The target is an antibiotic biosynthesis monooxygenase from Mycobacterium paragordonae; the chain modelled here may be one domain of it. Target sequence: MAVIVILELQFKPESVAAGRELMGRTLEVTRAFDGNLQTDVWVDEDDEAHWLIYEVWESIEADEAYRRFRAGEGKVTELPPLLAEPPNKKRYSTADV

The starting design is a 63-residue minibinder, a short helical protein with a flexible glycine- and serine-rich linker before its third helix. Starting sequence: QSSWFENEAIEWFMDAALDWIEKYEKENAGGSSSGSSSEDAATYAWLKRMVEEYEEYKKKLNQ

Predicted structure:
Amino acid sequence: MAVIVILELQFKPESVAAGRELMGRTLEVTRAFDGNLQTDVWVDEDDEAHWLIYEVWESIEADEAYRRFRAGEGKVTELPPLLAEPPNKKRYSTADV
Amino acid sequence: QSSWFENEAIEWFMDAALDWIEKYEKENAGGSSSGSSSEDAATYAWLKRMVEEYEEYKKKLNQ
């Protein structure tokens, strides 16, 4: 069963360019990760520093494997200093409507 | 209030933040941390606060 993840990032205004470059490299790995079906970046039209990362994983196990990768080998140590606040993540399932 | 600790993104963020903090502390060794860069000092202060709050949360989970 597919799993939807929305990751919300708020970059410092002065760090948007660095954030864009970092996330380009980071999400290339995400899109290639086993079980990732889709990864898109949505940027708030009123705040270029406010991003939503839309991810679709083929299963909860795939999402959890990716999370373990990012907690260890795939850690993105360059990201925290670019953010104005901690990231927010929420997981959803689909509804047949 | 402290519900952001339950966010699944928090573990990877905190691990990465700890690495950045450790590097900053090494480069600004000991008590001579009157900042040469005010942005780095401000970043250090808020990352330290976030990590300390998270570490307190983790200790509750391990008791």
């Amino acid at each position: 069963m597919a799993v939807i993840v929305i990751l919300e990032l708020q970059f410092k205004p002065e760090s948007v360019a660095a954030g864009r470059e970092l996330m380009g490299r980071t999400l290339e790995v995400t899109r290639a990760f086993d079980g990732n079906l889709q990864t898109d970046v949505w940027v708030d039209e009123d705040d270029e520093a406010h991003w939503l990362i839309y991810e679709v994983w083929e299963s909860i196990e795939a999402d959890e494997a990716y999370r373990r990768f990012r907690a260890g080998e795939g850690k993105v140590t360059e990201l925290p200093p670019l953010l104005a606040e901690p990231p927010n993540k929420k997981r959803y399932s689909t509804a047949d409507v | 209030q402290s519900s952001w600790f339950e966010n699944e993104a928090i573990e990877w963020f905190m691990d990465a933040a700890l690495d950045w903090i450790e590097k900053y502390e090494k480069e600004n060794a000991g008590g001579s941390s009157s900042g040469s860069s005010s942005e780095d000092a401000a970043t250090y202060a808020w990352l330290k606060r976030m990590v300390e709050e998270y570490e307190e949360y983790k200790k509750k989970l391990n008791q």

Structures and binding effects alike are computed, not measured, and any of them could be wrong.

In the starting model, the binder's second and third helices lie against a proline-rich stretch of the target running from K75 to P87. W12, F13, A16 and A17 on helix 2 and L47 and M50 on helix 3 cover the target's prolines and leucines, while W46 reaches L83, A84 and E85. Around this greasy centre sit polar contacts: N7 hydrogen-bonds to the backbone of the target's K89, E8 pairs with R67, D19 pairs with K75, and T43 hydrogen-bonds to K12.

The first variant combines A16Q and W20I, both on helix 2. In the starting design, A16 touches the target's K75, T77 and P80, and W20 lies against P81. Once both changes are adopted, the binder is predicted to bind the target more loosely. The model gives no settled placement for either new side chain, so no replacement contacts can be read. Glutamine is larger and more polar than alanine, and isoleucine lacks tryptophan's broad aromatic face; either could be the cause, and the pair cannot be separated. The starting design remains the working design.

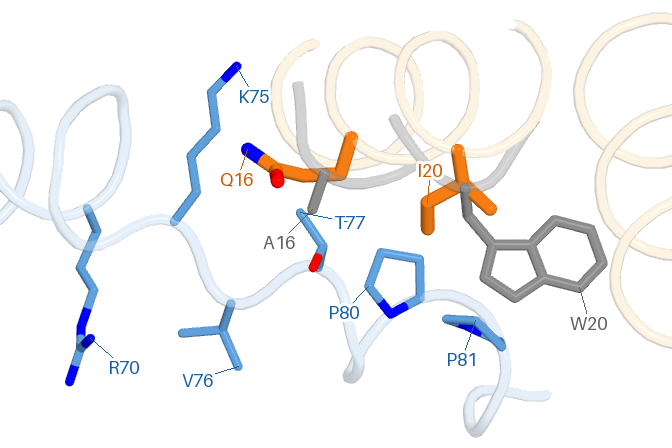
A16Q and W20I near the target's K75, T77, P80 and P81, with old side chains in gray, new ones in orange and target residues in blue. In every panel, a dashed line is a polar contact in that particular model; some don't hold up in repeat predictions, and the text doesn't count them.

The next variant carries F13Y on helix 2 and W46F on helix 3. F13 sits among the target's P80, L83, P86 and P87, and W46 covers L83, A84 and E85. Status of F13Y with W46F: predicted affinity improved over the working design. Y13 keeps all of F13's contacts, whereas F46 keeps only A84, and the neighbouring W12 no longer reaches R70. The contacts alone do not explain a gain. Tyrosine may help by keeping the aromatic ring while adding a polar hydroxyl. Both changes are carried forward.

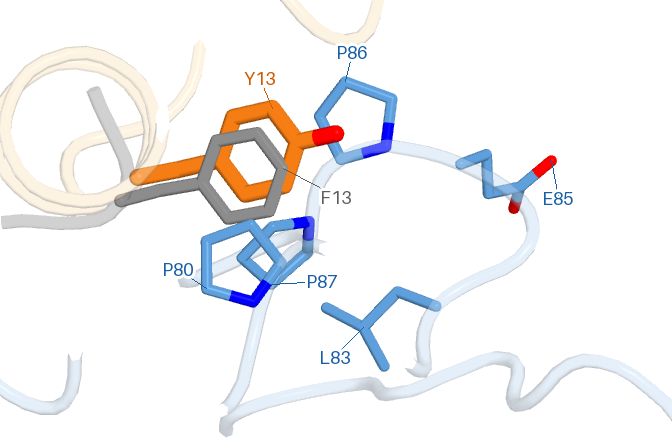
F13Y beside the target's P80, L83, P86 and P87.

Q1N and Y13D come next. Q1, at the start of the chain, has no steady target contact, while Y13 is in the proline and leucine cluster just described. A note on this pair: it is predicted to weaken affinity for the target severely. Neither new side chain has a reliable modelled position. The likelier source of the loss is Y13D, since aspartate replaces an aromatic ring with a small negative charge in a largely nonpolar setting, though the two changes are not tested apart. The working design stands.

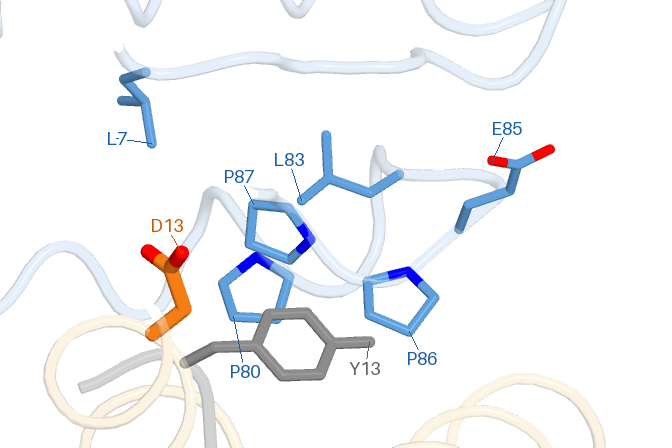
Y13D in the setting of the target's P80, L83, P86 and P87.

E8R and A17F are then made together. In the working design, E8 forms salt bridges with the target's K89 and R91, although the like-charged D63 is also close; A17 rests on P80. With both evaluated, this binder is predicted to bind far more weakly than the working design. The new interface is not modelled with confidence. E8R puts a positive charge where the target already offers several, and A17F puts a bulky ring where a small methyl group fitted. Both are plausible causes, and neither can be singled out. Neither change is kept.

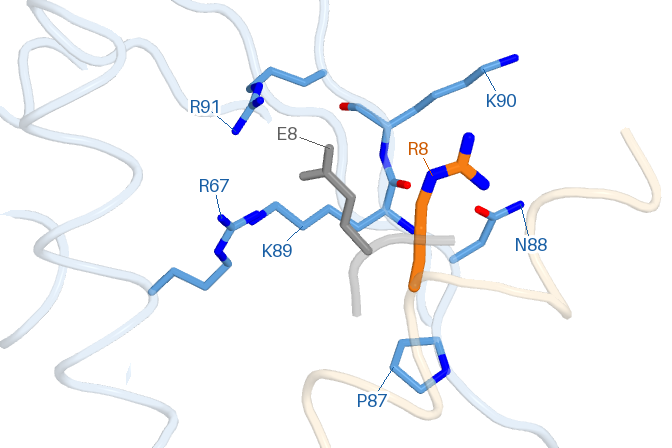
E8R laid onto the earlier design's pose, near the target's R67, K89 and R91.

A9Y and Y13F are the next pair. A9 touches the target's P87 at the start of helix 2, and Y13 holds its place among P80, L83, P86 and P87. Once they are adopted, the binder is expected to bind the target more loosely. The model does not place either side chain dependably. A tyrosine at 9 is much larger than the alanine it replaces and may crowd P87, while Y13F removes a hydroxyl; the result does not divide the blame. The working design is unchanged.

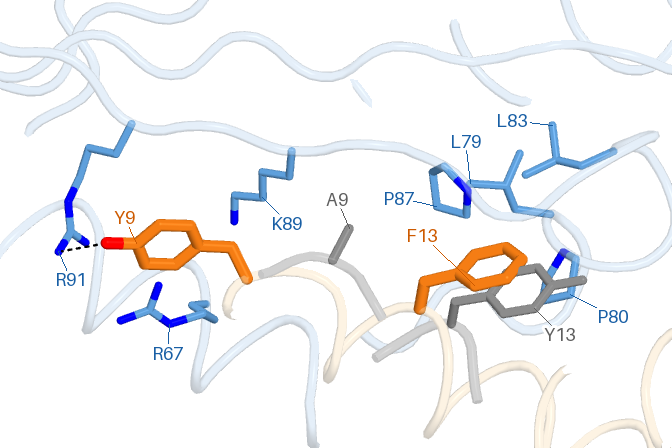
A9Y and Y13F near the target's P80, L83, P87 and K89.

S38A is tested alone. S38 lies at the start of helix 3 and has no steady contact with the target. Status of S38A: predicted affinity is about the same as that of the working design. A38 has no steady target contact either, which fits a position outside the interface. The change is not carried forward at this point.

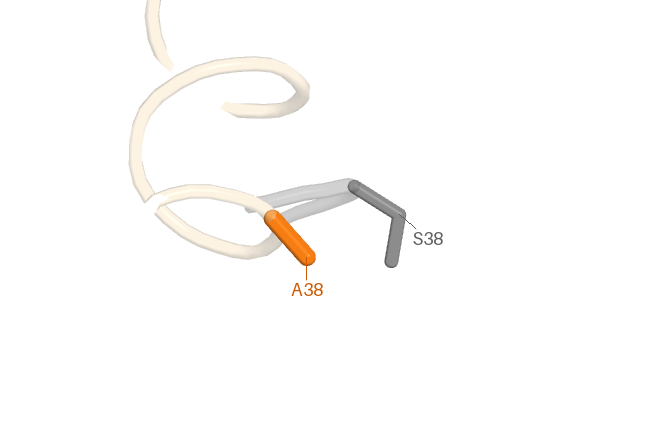
S38A, at a position with no target residue close enough to be drawn.

L18K is also a single change. L18 is on helix 2 but makes no steady contact with the target. A note on L18K: it is predicted to improve affinity for the target. K18 makes no steady target contact either, so the interface does not explain the gain. One possibility is that a charged lysine suits a water-exposed site better than a greasy leucine. L18K joins the working design.

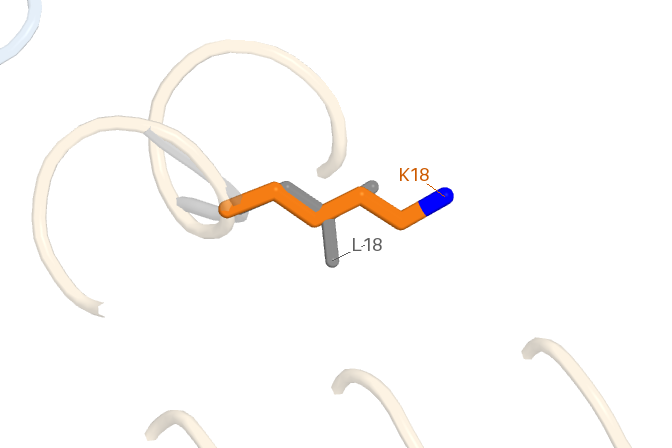
L18K, with no target residue close enough to be drawn.

A17I and D19V alter helix 2 at two contact sites. A17 sits on the target's P80, and D19 forms a salt bridge with K75. Evaluated together, they give a binder predicted to bind much more weakly than the working design. I17 still touches P80, and V19 touches K75 and T77, but the salt bridge is gone. Elsewhere, F46 gains a contact with K12 and W20 loses T77. Valine cannot pair with lysine's positive charge, which probably contributes, although A17I may also do harm. Both are dropped.

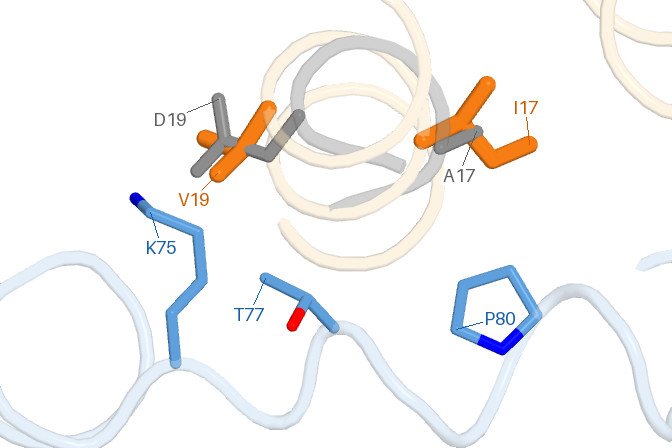
A17I and D19V near the target's K75, T77 and P80.

Y13F returns, this time alone, and undoes one of the carried changes. Y13 touches the target's P80, L83, P86 and P87. Once Y13F is adopted, the binder is predicted to bind the target more loosely. F13 makes the same four contacts, and D19 additionally touches T77, so the contact pattern does not account for the loss. The two side chains differ only by tyrosine's hydroxyl, which suggests that its polarity is useful here. Y13 stays.

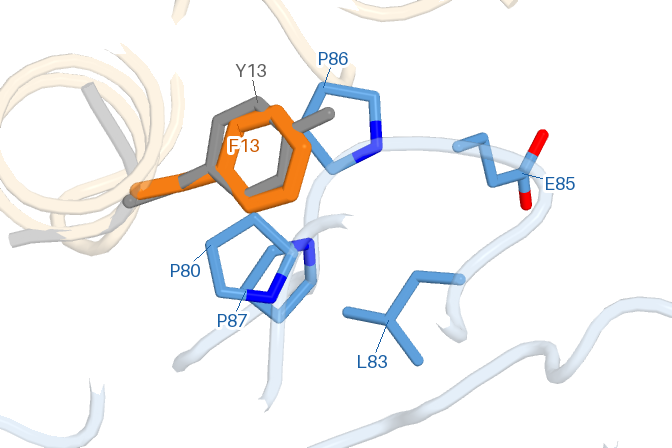
Y13F against the target's P80, L83, P86 and P87.

N7G and W20M are made together. N7 touches the target's N88 and hydrogen-bonds to the backbone of K89; W20 covers T77 and P81. Status of N7G with W20M: predicted affinity is greatly diminished versus the working design. The new side chains have no trustworthy placement. Glycine has no side chain with which to make N7's hydrogen bond, and methionine lacks tryptophan's aromatic surface. Either loss could matter, and they remain entangled. The working design is kept.

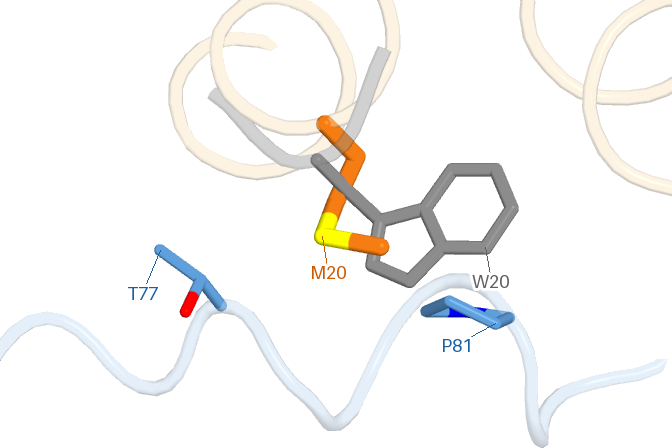
W20M near the target's T77 and P81.

Y13N is joined by F46Y. Y13 fills the cluster of P80, L83, P86 and P87, while F46 makes only slight contact with the target's L83 and A84. A note on this pair: it is predicted to weaken affinity for the target. N13 retains P80 and P87 but loses L83 and P86. Y46 gains hydrogen bonds to the backbone of L83 and A84, and W20 loses T77. The added hydrogen bonds evidently do not make up for the rest; the smaller, nonaromatic N13 is a likely reason. Neither change is adopted.

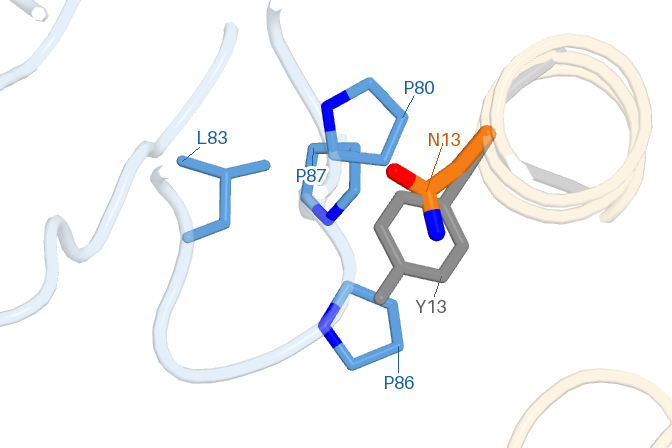
Y13N beside the target's P80, L83, P86 and P87.

N7R and Y13D are the next combination. N7 is again the residue that touches N88 and hydrogen-bonds to the backbone of K89, and Y13 is the aromatic residue in the proline cluster. Evaluated as a pair, they give a binder predicted to bind far more weakly than the working design. No dependable contacts can be read for either. Arginine brings positive charge close to the target's K89, and aspartate again removes the ring at 13, so both may contribute. The working design is retained.

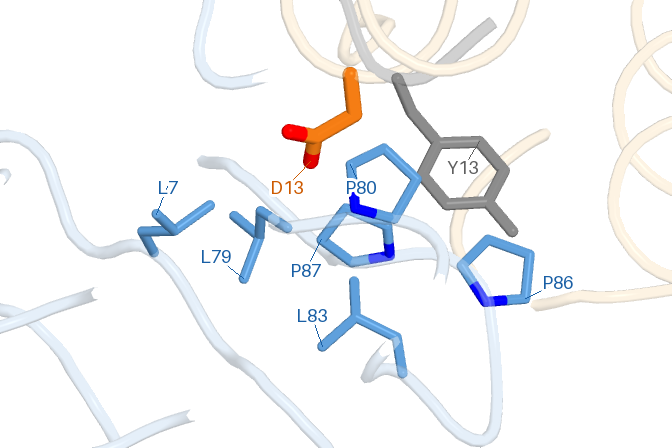
Y13D near the target's P80, L83, P86 and P87.

S38A reappears, now with T43A. S38 still has no steady target contact, whereas T43 on helix 3 hydrogen-bonds to the target's K12 and touches P81. Once both are adopted, the binder is predicted to bind the target much more tightly. A43 keeps P81 but gives up the hydrogen bond to K12, and E8 exchanges its salt bridge with R67 for contact with K89. The gain therefore comes despite lost polar contacts. S38A alone made little difference in an earlier background, so T43A is the likelier contributor, perhaps because alanine is nonpolar and favours a helix. Both changes are carried forward.

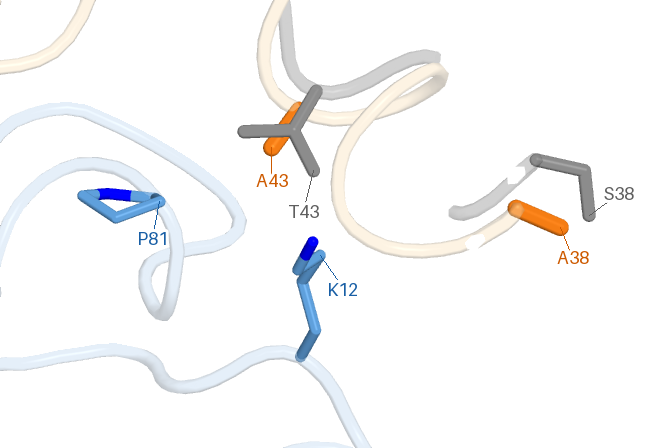
S38A and T43A, with the target's K12 and P81.

E39H is a single change on helix 3. E39 comes only marginally near the target's K12. Status of E39H: predicted affinity is about the same as that of the working design. H39 now touches the target's E14, and D15 gains a salt bridge with K75. These modelled contacts bring no clear benefit, which suggests that they are weak or offset elsewhere. E39 is kept.

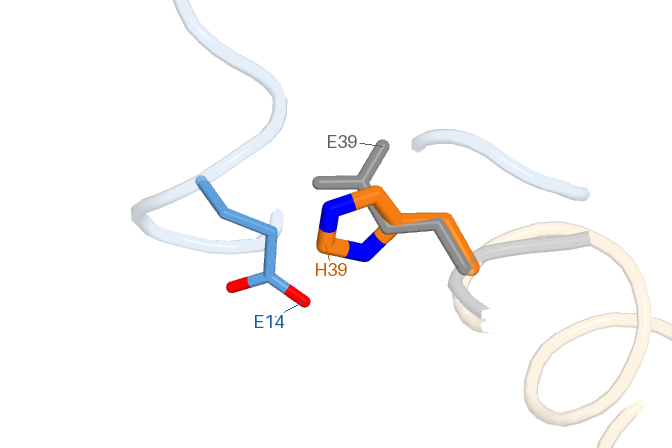
E39H near the target's E14.

S2L changes the binder's first helix, where S2 has no steady target contact. A note on S2L: it is predicted to leave affinity for the target about as it is. L2 finds no steady contact either, and E8 loses its contact with K89. A greasier side chain offers little when it has no target surface to cover. S2 remains.

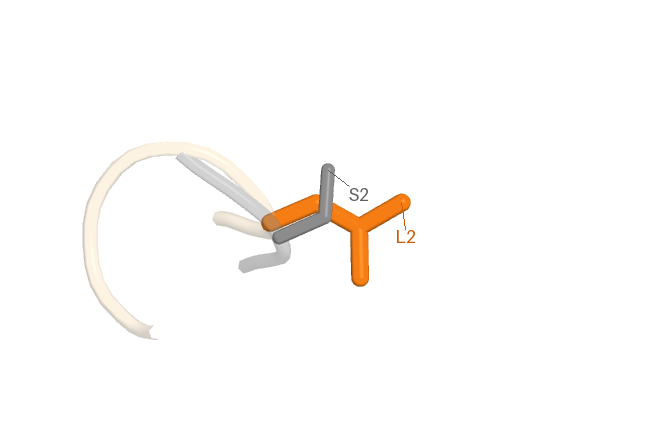
S2L, with no target residue close enough to be drawn.

Y13Q and D15E are made together on helix 2. Y13 touches P80, L83, P86 and P87, while D15 makes only slight contact with the target's K75. Evaluated together, they give a binder predicted to bind far more weakly than the working design. Q13 keeps only P87, and E15 comes marginally near A71 and K75. N7 gains a hydrogen bond to the backbone of P87, but W12 loses L79 and P87 and A16 loses K75. Glutamine's lack of an aromatic ring probably matters, though D15E is not tested separately. Neither is adopted.

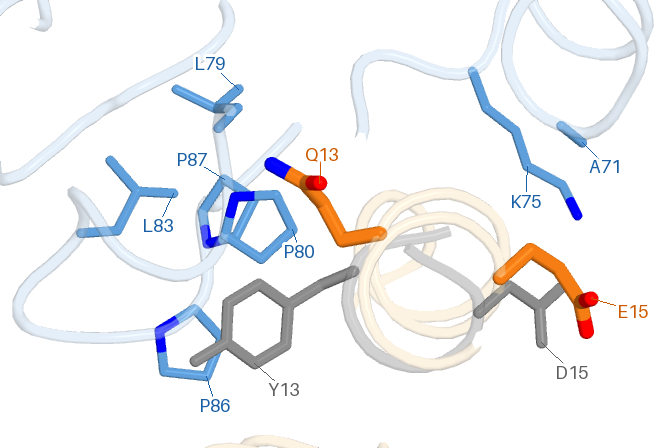
Y13Q and D15E near the target's K75, P80, L83, P86 and P87.

The overall best is therefore the design carrying F13Y, L18K, S38A, T43A and W46F, predicted to bind far better than the starting design, with a confidently modelled interface. Final sequence: QSSWFENEAIEWYMDAAKDWIEKYEKENAGGSSSGSSAEDAAAYAFLKRMVEEYEEYKKKLNQ

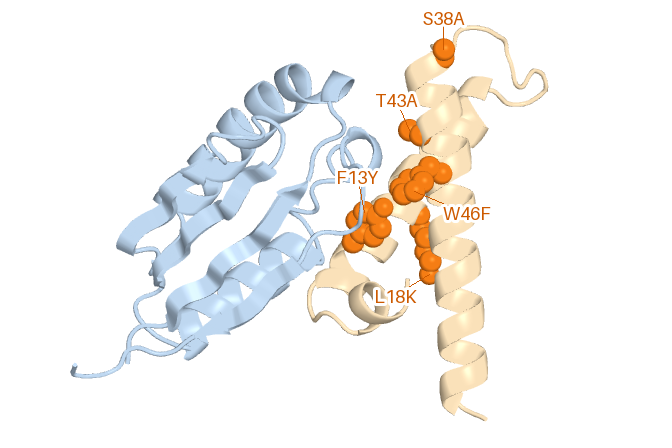
The whole final complex, with the target in pale blue, the binder in pale orange and the side chains that differ from the start as orange spheres.

The predictions favor a binder that covers the target's proline-rich stretch with fitted, mostly nonpolar side chains and places polar groups at its edges. Position 13 is the clearest case: tyrosine is preferred to phenylalanine in a direct test, and every variant with aspartate, asparagine or glutamine there is predicted to be weaker, though always alongside another change. W12, L47 and M50 add greasy contacts but are never varied. W20 appears best left as tryptophan, and positions 9, 16 and 17 as alanine, although those replacements were tested only in pairs. At position 43, alanine is probably better than threonine.

At the edges, the predictions favor asparagine at 7, and acidic residues at 8 and 19 facing the target's lysines and arginines; here too the evidence comes from paired changes. What to avoid is positive charge near K89, loss of the aromatic ring at 13, and bulk where a small alanine already fits. Positions without target contact can still matter, as L18K shows, but S2L and S38A suggest that many such changes do little. A new modelled hydrogen bond or salt bridge is not, by itself, a reason to expect tighter binding.